# A helical minibinder against a winged helix-turn-helix regulator

The starting design is a 94-residue minibinder that lies against a winged helix-turn-helix transcriptional regulator from Flavobacteriaceae. All structures and binding effects described here are computed, not measured.

Target sequence: MRYTYKNPENCPVTKIMSVVGGKWKFIILYIIRNSPKRFGQINQFIPSISNKVLTEQLRELEDDKIIQRRVLTDRIPVNVEYSLSAKGKQLVPLIELMGQLGENIS

Starting design: SEEEEEEEEAERELFRLLSKVLEAVKEFIKVKDLKKQRKLVRKVSRYYSEFEEVVEEGELDEDSRAFFRLAANRIAALLELMEEILEKKEREAQ

This is the structural model for those sequences.
């Protein structure tokens, strides 16, 4: 739509669009940037995401060690929380700039 | 070891490039001049290309490569937003 470069494969925007790591991962990292969140809490911030897709995204982020999954066994029912790993925290400056820049677009 | 030094060097270069991108994006937000904003977009585009090259060709372990690929994806998204902002301003200037 907004990517109208003449040669798609040489266009920086098209090359950018081909980069793996979809919008959901960024949004999830933004949601949990300041504190751990449970699945339902994350889902509330993204009503358009299906439970299946959210589960898949969280699994991929955990497998890549960008987030941590913690099972809290001191409560019933058992709680599961997601938070940034030490490595994931290094993305916070990018995440915050994305928010600022997005606010400046209509 | 030689492997550890190469990994440290690649990671250092990636963080250096990331810092340059962040600086350019912050400046893009502050300036109003379209010519200056277009220059900043080109600068970010160049840093992104260098960043992606190091991510794919550099000596990185699997976890580091995954991390920097996610960072590269976010730089790409920043560049897309910058282009969108400029295209809107260019249409309004006509």
């Amino acid at each position: 739509m907004r990517y109208t470069y003449k040669n798609p494969e040489n266009c920086p925007v098209t090359k950018i669009m081909s980069v793996v790591g979809g919008k959901w991962k960024f949004i999830i990292l933004y949601i949990i940037r300041n504190s751990p969140k449970r699945f339902g809490q994350i889902n509330q911030f993204i009503p358009s995401i299906s439970n299946k897709v959210l589960t898949e995204q969280l699994r991929e982020l955990e497998d890549d060690k960008i987030i941590q999954r913690r099972v809290l066994t001191d409560r019933i029912p058992v709680n599961v929380e997601y938070s940034l790993s030490a490595k994931g925290k290094q993305l916070v400056p990018l995440i915050e700039l994305m928010g600022q820049l997005g606010e400046n677009i209509s | 070891s030689e492997e550890e030094e190469e990994e440290e060097e690649a990671e250092r270069e990636l963080f250096r490039l990331l810092s340059k991108v962040l600086e350019a994006v912050k400046e893009f937000i502050k300036v109003k001049d379209l010519k200056k904003q277009r220059k900043l977009v080109r600068k970010v585009s160049r840093y992104y290309s260098e960043f992606e090259e190091v991510v794919e060709e550099g000596e990185l372990d699997e976890d580091s490569r995954a991390f920097f690929r996610l960072a590269a994806n976010r730089i790409a998204a920043l560049l897309e937003l910058m282009e969108e902002i400029l295209e809107k301003k260019e249409r309004e200037a006509q």

The binder meets the target mainly through its first and third helices. On helix 1, Leu18, Leu22, Val25, Phe28 and Ile29 follow a nonpolar strip formed by target Pro93, Leu94, Leu97 and Leu101. Helix 3 sets Phe67 and Leu70 against target Ile66 and Leu91, and Leu81 and Ile85 against target Leu101 and Ile105. Between them, binder Arg74 rests on target Phe26 and hydrogen-bonds to the backbone of target Gly21. Each trial is compared with the reference, the best design so far.

## Trial 1: V25D and F28V

When V25D and F28V enter the reference, predicted binding declines. Both helix 1 residues originally touch target Leu101, and binder Val25 also meets target Leu97. The variant cannot be placed reliably. A charge against leucine and the loss of an aromatic ring are both plausible costs, and neither swap is kept.

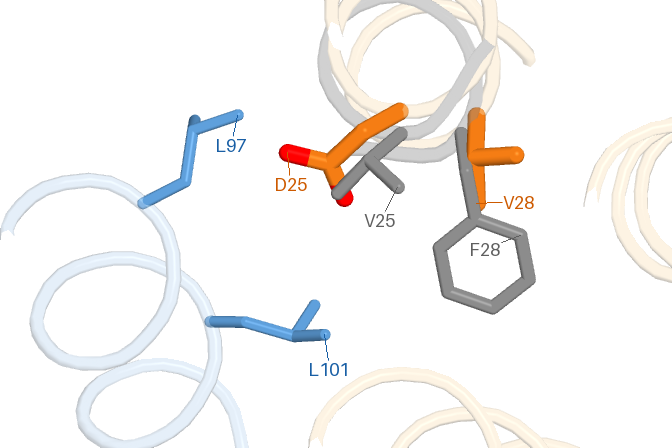
V25D and F28V overlaid on the earlier pose, with old side chains gray, new ones orange, and target Leu97 and Leu101 blue. In every panel, a dashed line is a polar contact in that particular model; the description keeps to bonds found in a majority of the models.

## Trial 2: F67L

Swap in F67L and the design is expected to bind much like the reference. On helix 3, leucine reaches target Ile66, Lys87 and Leu91 just as phenylalanine does, suggesting that these contacts need no aromatic ring. The reference stands.

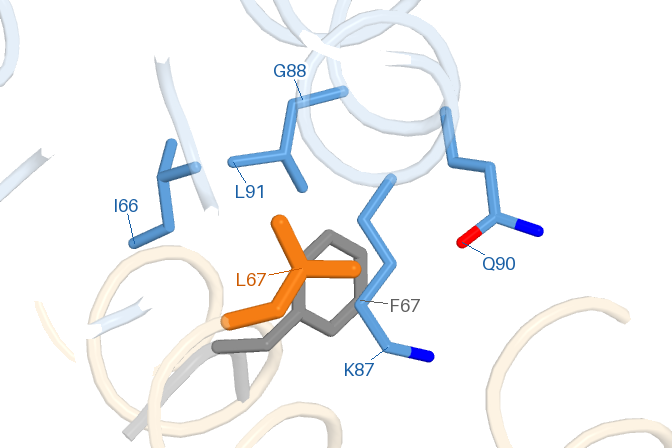
F67L beside target Ile66, Lys87, Gln90 and Leu91.

## Trial 3: V25L, F67I and A77Q

For V25L, F67I and A77Q, the prediction is weaker binding. Binder Val25 originally lies against target Leu97 and Leu101, binder Phe67 sits by target Ile66, and binder Ala77 grazes target Ile16 and Met98. Added bulk or altered branching may spoil the fit, but no dependable pose emerges to show how. All three are dropped.

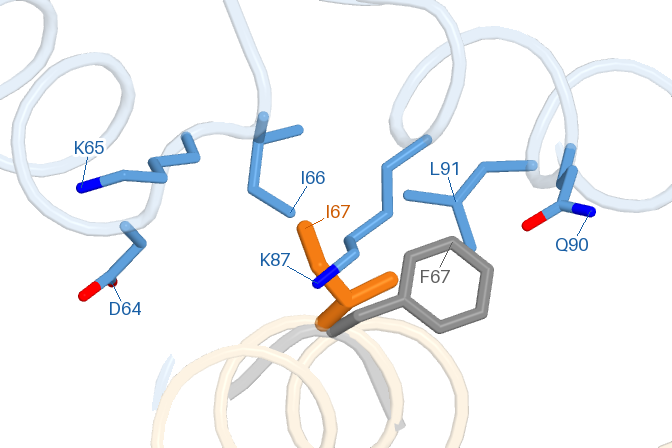
F67I overlaid on the earlier pose, near target Ile66, Lys87 and Leu91.

## Trial 4: F15Q and L22E

When F15Q and L22E are introduced on helix 1, modelled binding improves. Binder Gln15 hydrogen-bonds to target Gln90, where phenylalanine only packed. Binder Glu22 keeps leucine's contacts with target Pro93 and Leu97 but gives up Leu94.

The pose also shifts, bringing binder Leu78 onto target Leu97 and binder Leu81 onto target Val19 and Val20. The gain may reflect the hydrogen bond, the new seating or both. The two swaps carry forward together.

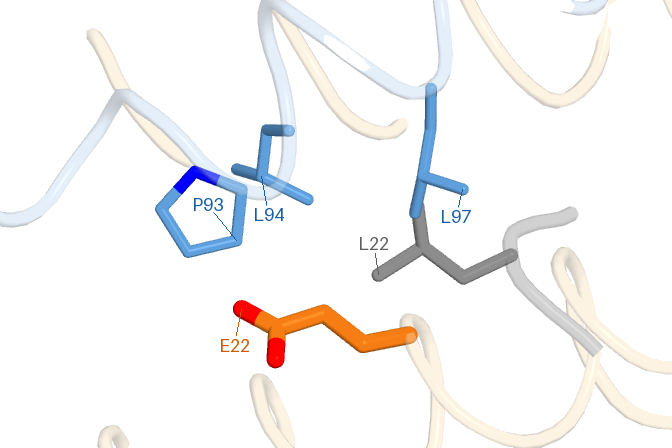
L22E beside target Pro93, Leu94 and Leu97.

## Trial 5: E2G

Swap in E2G and predicted binding stays about level. Neither glutamate nor glycine makes lasting contact with the target from the start of helix 1, which probably explains the indifference. The binder keeps Glu2.

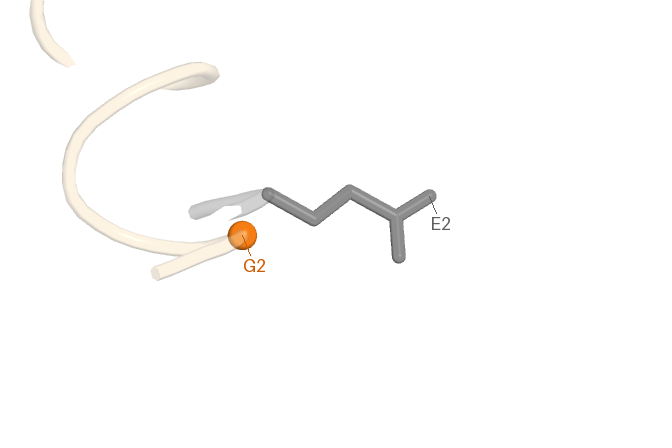
E2G, with no target residue near enough to draw.

## Trial 6: A77N, L78Y and I85L

The prediction for A77N, L78Y and I85L is far weaker binding. In the reference, these helix 3 positions cover nonpolar ground: Ala77 meets target Val20 and Met98, Leu78 meets target Leu97 and Met98, and Ile85 meets target Leu101 and Ile105. Polar groups and altered shapes may fit poorly there, though the variant's placement is too uncertain to tell. It is set aside.

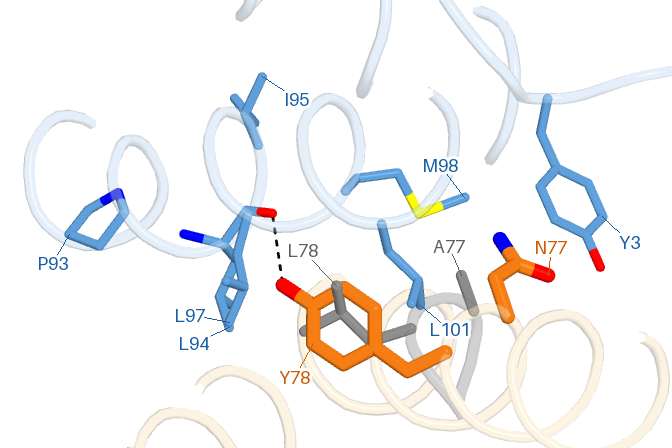
L78Y and A77N with target Leu94, Leu97, Met98 and Leu101.

## Trial 7: L18Y, A77I and E84M

When L18Y, A77I and E84M are introduced, computed binding falls sharply. Beforehand, binder Leu18 and Glu84 only brush target Leu94 and Val19, respectively, while binder Ala77 sits against target Val20 and Met98. Crowding by tyrosine or isoleucine is conceivable, but without a trustworthy pose the cause remains open. The reference is unchanged.

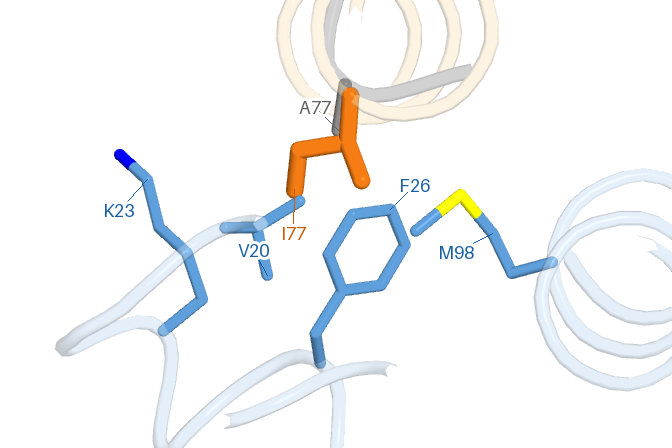
A77I overlaid on the earlier pose, among target Val20, Lys23, Phe26 and Met98.

## Trial 8: K88T

Swap in K88T and expected affinity hardly moves. Late in helix 3, threonine loses lysine's hydrogen bond to the backbone of target Ile105, while binder Glu84 and Ile85 gain contacts with target Val19 and Asn104, respectively. The bond may be worth little, or the gains may offset it. Lysine stays.

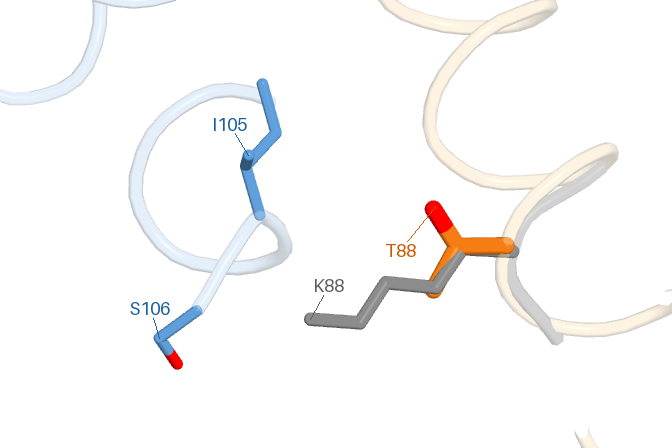
K88T near target Ile105 and Ser106.

## Trial 9: V21Y and K26Y

For V21Y with K26Y, the computed verdict is much weaker binding. On helix 1, Val21 has no persistent target contact and Lys26 only skims target Leu97, so lost contacts hardly explain the result. The variant has no reliable pose, perhaps because large rings disturb the binder's fold or its approach. Both swaps are discarded.

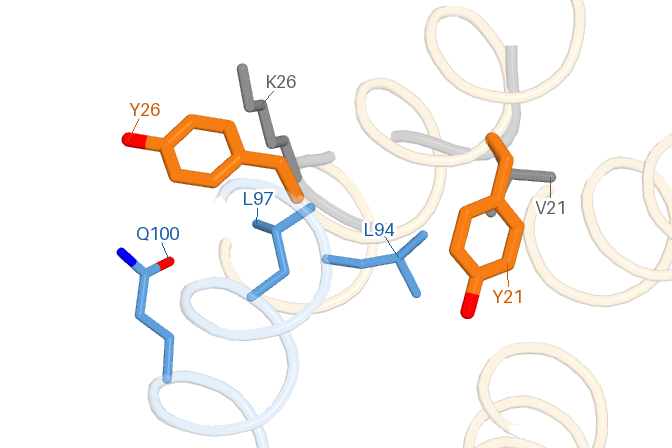
K26Y and V21Y with target Leu94, Leu97 and Gln100.

## Trial 10: L81V and E84I

When L81V and E84I enter helix 3, predicted binding holds steady. The shorter Val81 keeps target Leu101 and Ile105 but loses Val19, Val20 and Met98. Both new side chains reach target Ile16, and binder Ala77 picks up target Met17. One set of nonpolar contacts seems to replace another, and the reference remains.

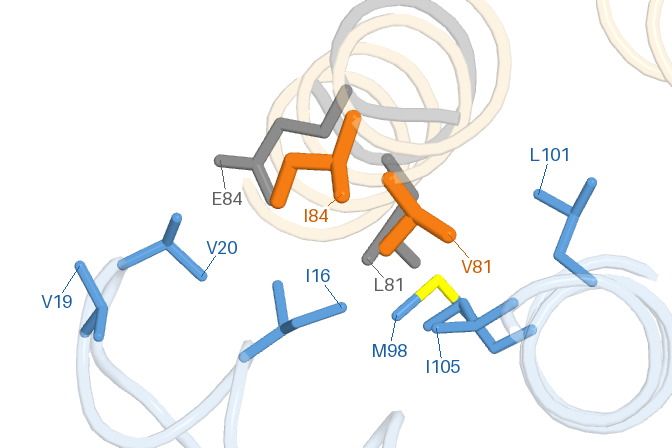
L81V and E84I among target Ile16, Val19, Val20, Met98, Leu101 and Ile105.

## Trial 11: D63E

Swap in D63E and the modelled affinity is much the same. Binder Asp63, early in helix 3, forms a salt bridge with target Lys65, whereas the longer glutamate simply leans against it. The bridge appears dispensable, but the swap is not adopted.

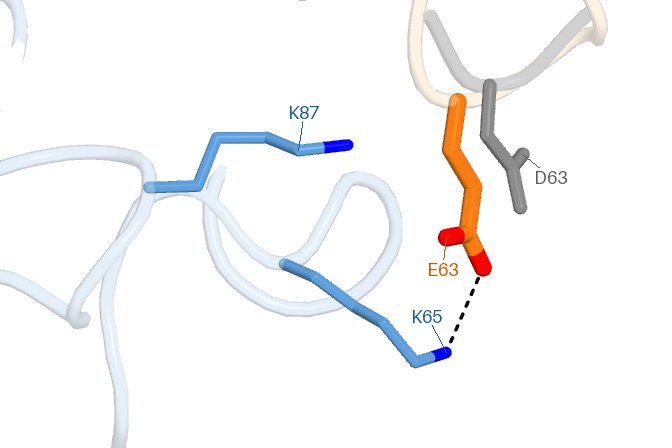
D63E near target Lys65 and Lys87.

## Trial 12: A77R

For A77R, the prediction is essentially unchanged binding. Arginine retains alanine's contact with target Met98 but not Val20. Binder Leu81 loses target Val19 and Val20, while binder Lys88 gains a hydrogen bond to the backbone of target Ser106. Flexibility may let this large side chain fit, so size alone is unlikely to explain the earlier losses involving position 77. Alanine stays.

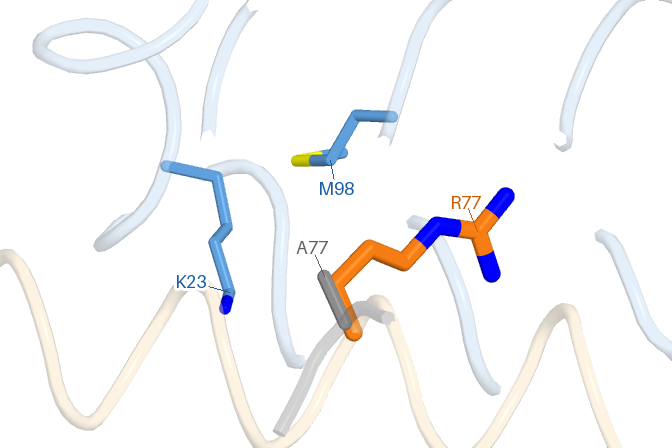
A77R near target Lys23 and Met98, with the old binder overlaid on the new pose.

## Trial 13: E22W and L70W

When E22W and L70W are introduced, predicted binding declines. Both tryptophans keep their predecessors' partners, with binder Trp22 adding target Leu94 and binder Trp70 adding target Leu29. However, although binder Leu81 gains target Ile16, binder Arg74, Ala77 and Leu78 lose target Phe26, Met98 and Leu97, respectively. The bulky rings may prop the middle of helix 3 away from the surface. Neither is kept.

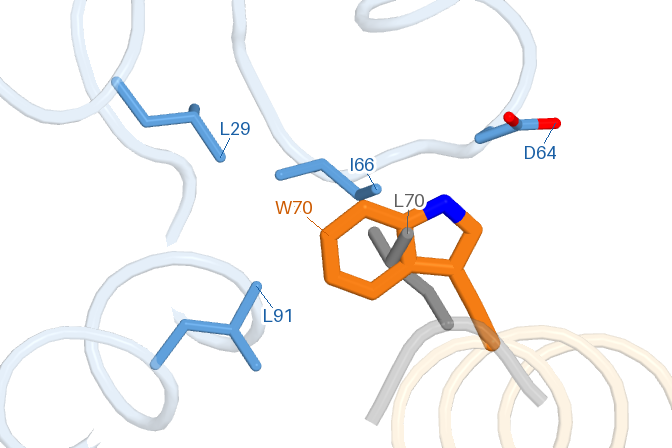
L70W beside target Leu29, Asp64, Ile66 and Leu91.

## Trial 14: K26R, I29L and F67L

Swap in K26R, I29L and F67L and the design is predicted to bind more strongly. Binder Arg26 settles on target Leu97, which lysine only skimmed, and binder Leu29 reaches target Gln100 as well as Leu101. Binder Leu67 keeps target Ile66, Lys87 and Leu91 but releases Gln90.

Elsewhere, binder Ile75, Leu78 and Ile85 gain target Leu94, Leu101 and Asn104, respectively. F67L alone is neutral in the starting design, which hints at a role for the helix 1 swaps without isolating either. All three join the reference.

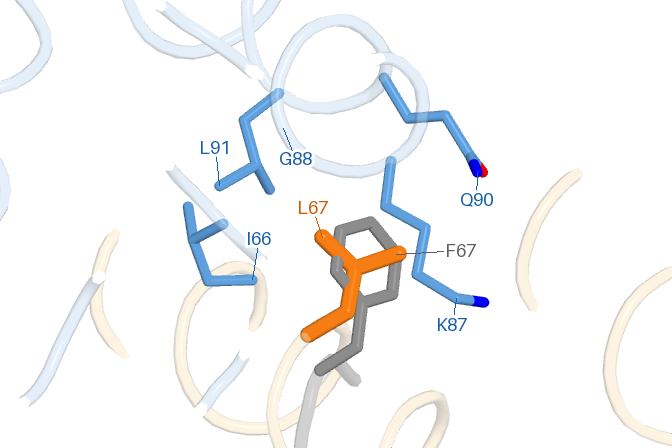
F67L among target Ile66, Lys87, Gln90 and Leu91.

## Trial 15: R74L

For R74L, the computed verdict is far stronger binding. In the middle of helix 3, leucine keeps arginine's contacts with target Phe26 and Leu94 and adds Ile95. Binder Leu70 and Asn73 close onto target Phe26, and binder Glu84 reaches target Val19, although binder Arg26 and Ile75 lose target Leu97 and Leu94.

Burying a charge among nonpolar groups costs favorable interactions with water. Leucine probably avoids that cost while letting its neighbors pack closer. The swap carries forward.

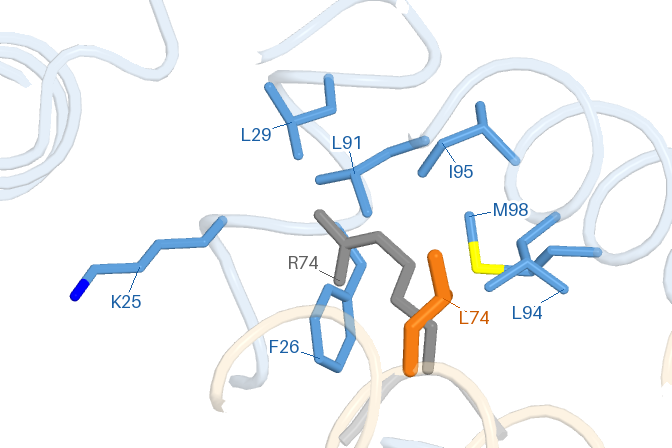
R74L among target Phe26, Leu29, Leu91, Leu94, Ile95 and Met98.

## Trial 16: K88P

When K88P is introduced, modelled binding holds steady. Lysine's contact with target Ser106 disappears, and proline finds no lasting partner. Proline usually disrupts helices, but this near the binder's end it may leave the interface undisturbed. The reference keeps lysine.

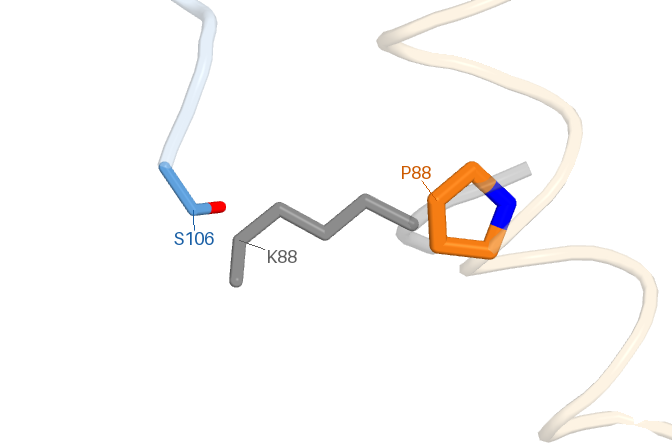
K88P near target Ser106.

## Trial 17: L67F and E80D

Swap in L67F and E80D and the design is expected to bind about as well as the reference. Binder Phe67 regains target Gln90, and binder Asp80 forms a salt bridge with target Lys23, which glutamate only grazed. Binder Arg26, Leu74 and Leu78 gain contacts with target leucines, while binder Glu22 loses target Pro93. The contacts do not explain why no net gain follows, and neither swap is retained.

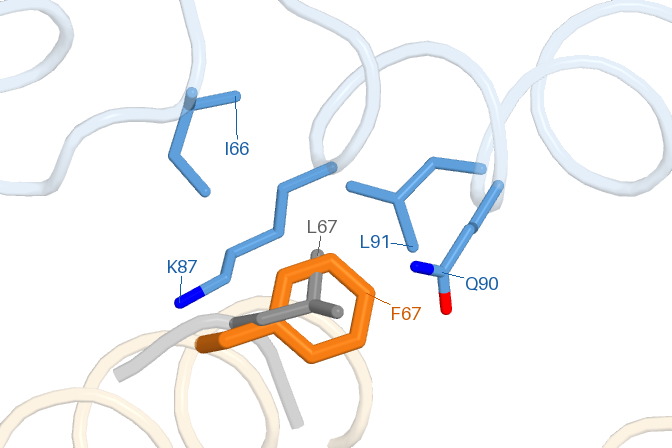
L67F beside target Ile66, Lys87, Gln90 and Leu91.

## The final design

The best design comes from trial 15 and carries F15Q, L22E, K26R, I29L, F67L and R74L. It is predicted to bind far better than the start, with a confidently modelled interface.

Final sequence: SEEEEEEEEAERELQRLLSKVEEAVREFLKVKDLKKQRKLVRKVSRYYSEFEEVVEEGELDEDSRALFRLAANLIAALLELMEEILEKKEREAQ

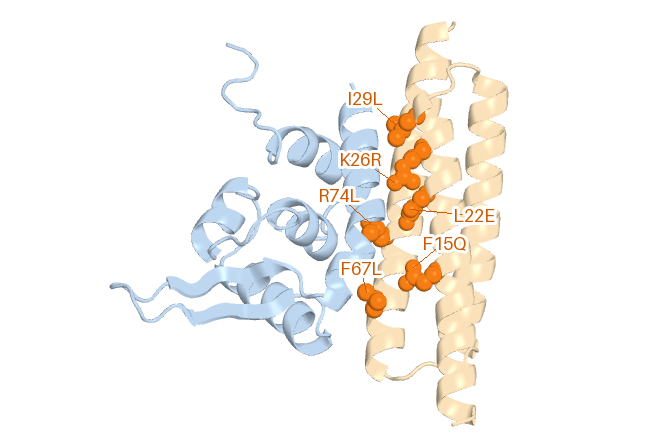
The final complex, with the target pale blue, the binder pale orange and the side chains that differ from the start as orange spheres.

## What this target wants

The predictions favor a largely aliphatic face on helix 3. The clearest preference is for leucine over arginine at binder position 74, against target Phe26, Leu94 and Ile95. To one side, binder Leu70 and either leucine or phenylalanine at 67 cover target Ile66 and Leu91. To the other, binder Leu78, Leu81, Met82 and Ile85 gather around target Met98, Leu101 and Ile105.

On helix 1, the favored design holds nonpolar Val25, Phe28 and Leu29 against target Leu101. Polar residues suit the other end of that strip, where binder Gln15 and Glu22, favored as a pair, meet target Gln90, Pro93 and Leu97. Binder positions 2, 63 and 88 tolerate the swaps tried, and salt bridges at the rim bring no evident predicted gain.

The predictions argue against charge in the nonpolar center and against crowding the interface with large rings. Every variant that introduces tyrosine or tryptophan is predicted to bind more weakly, although each carries several swaps, so that caution applies to the combinations rather than to any single position.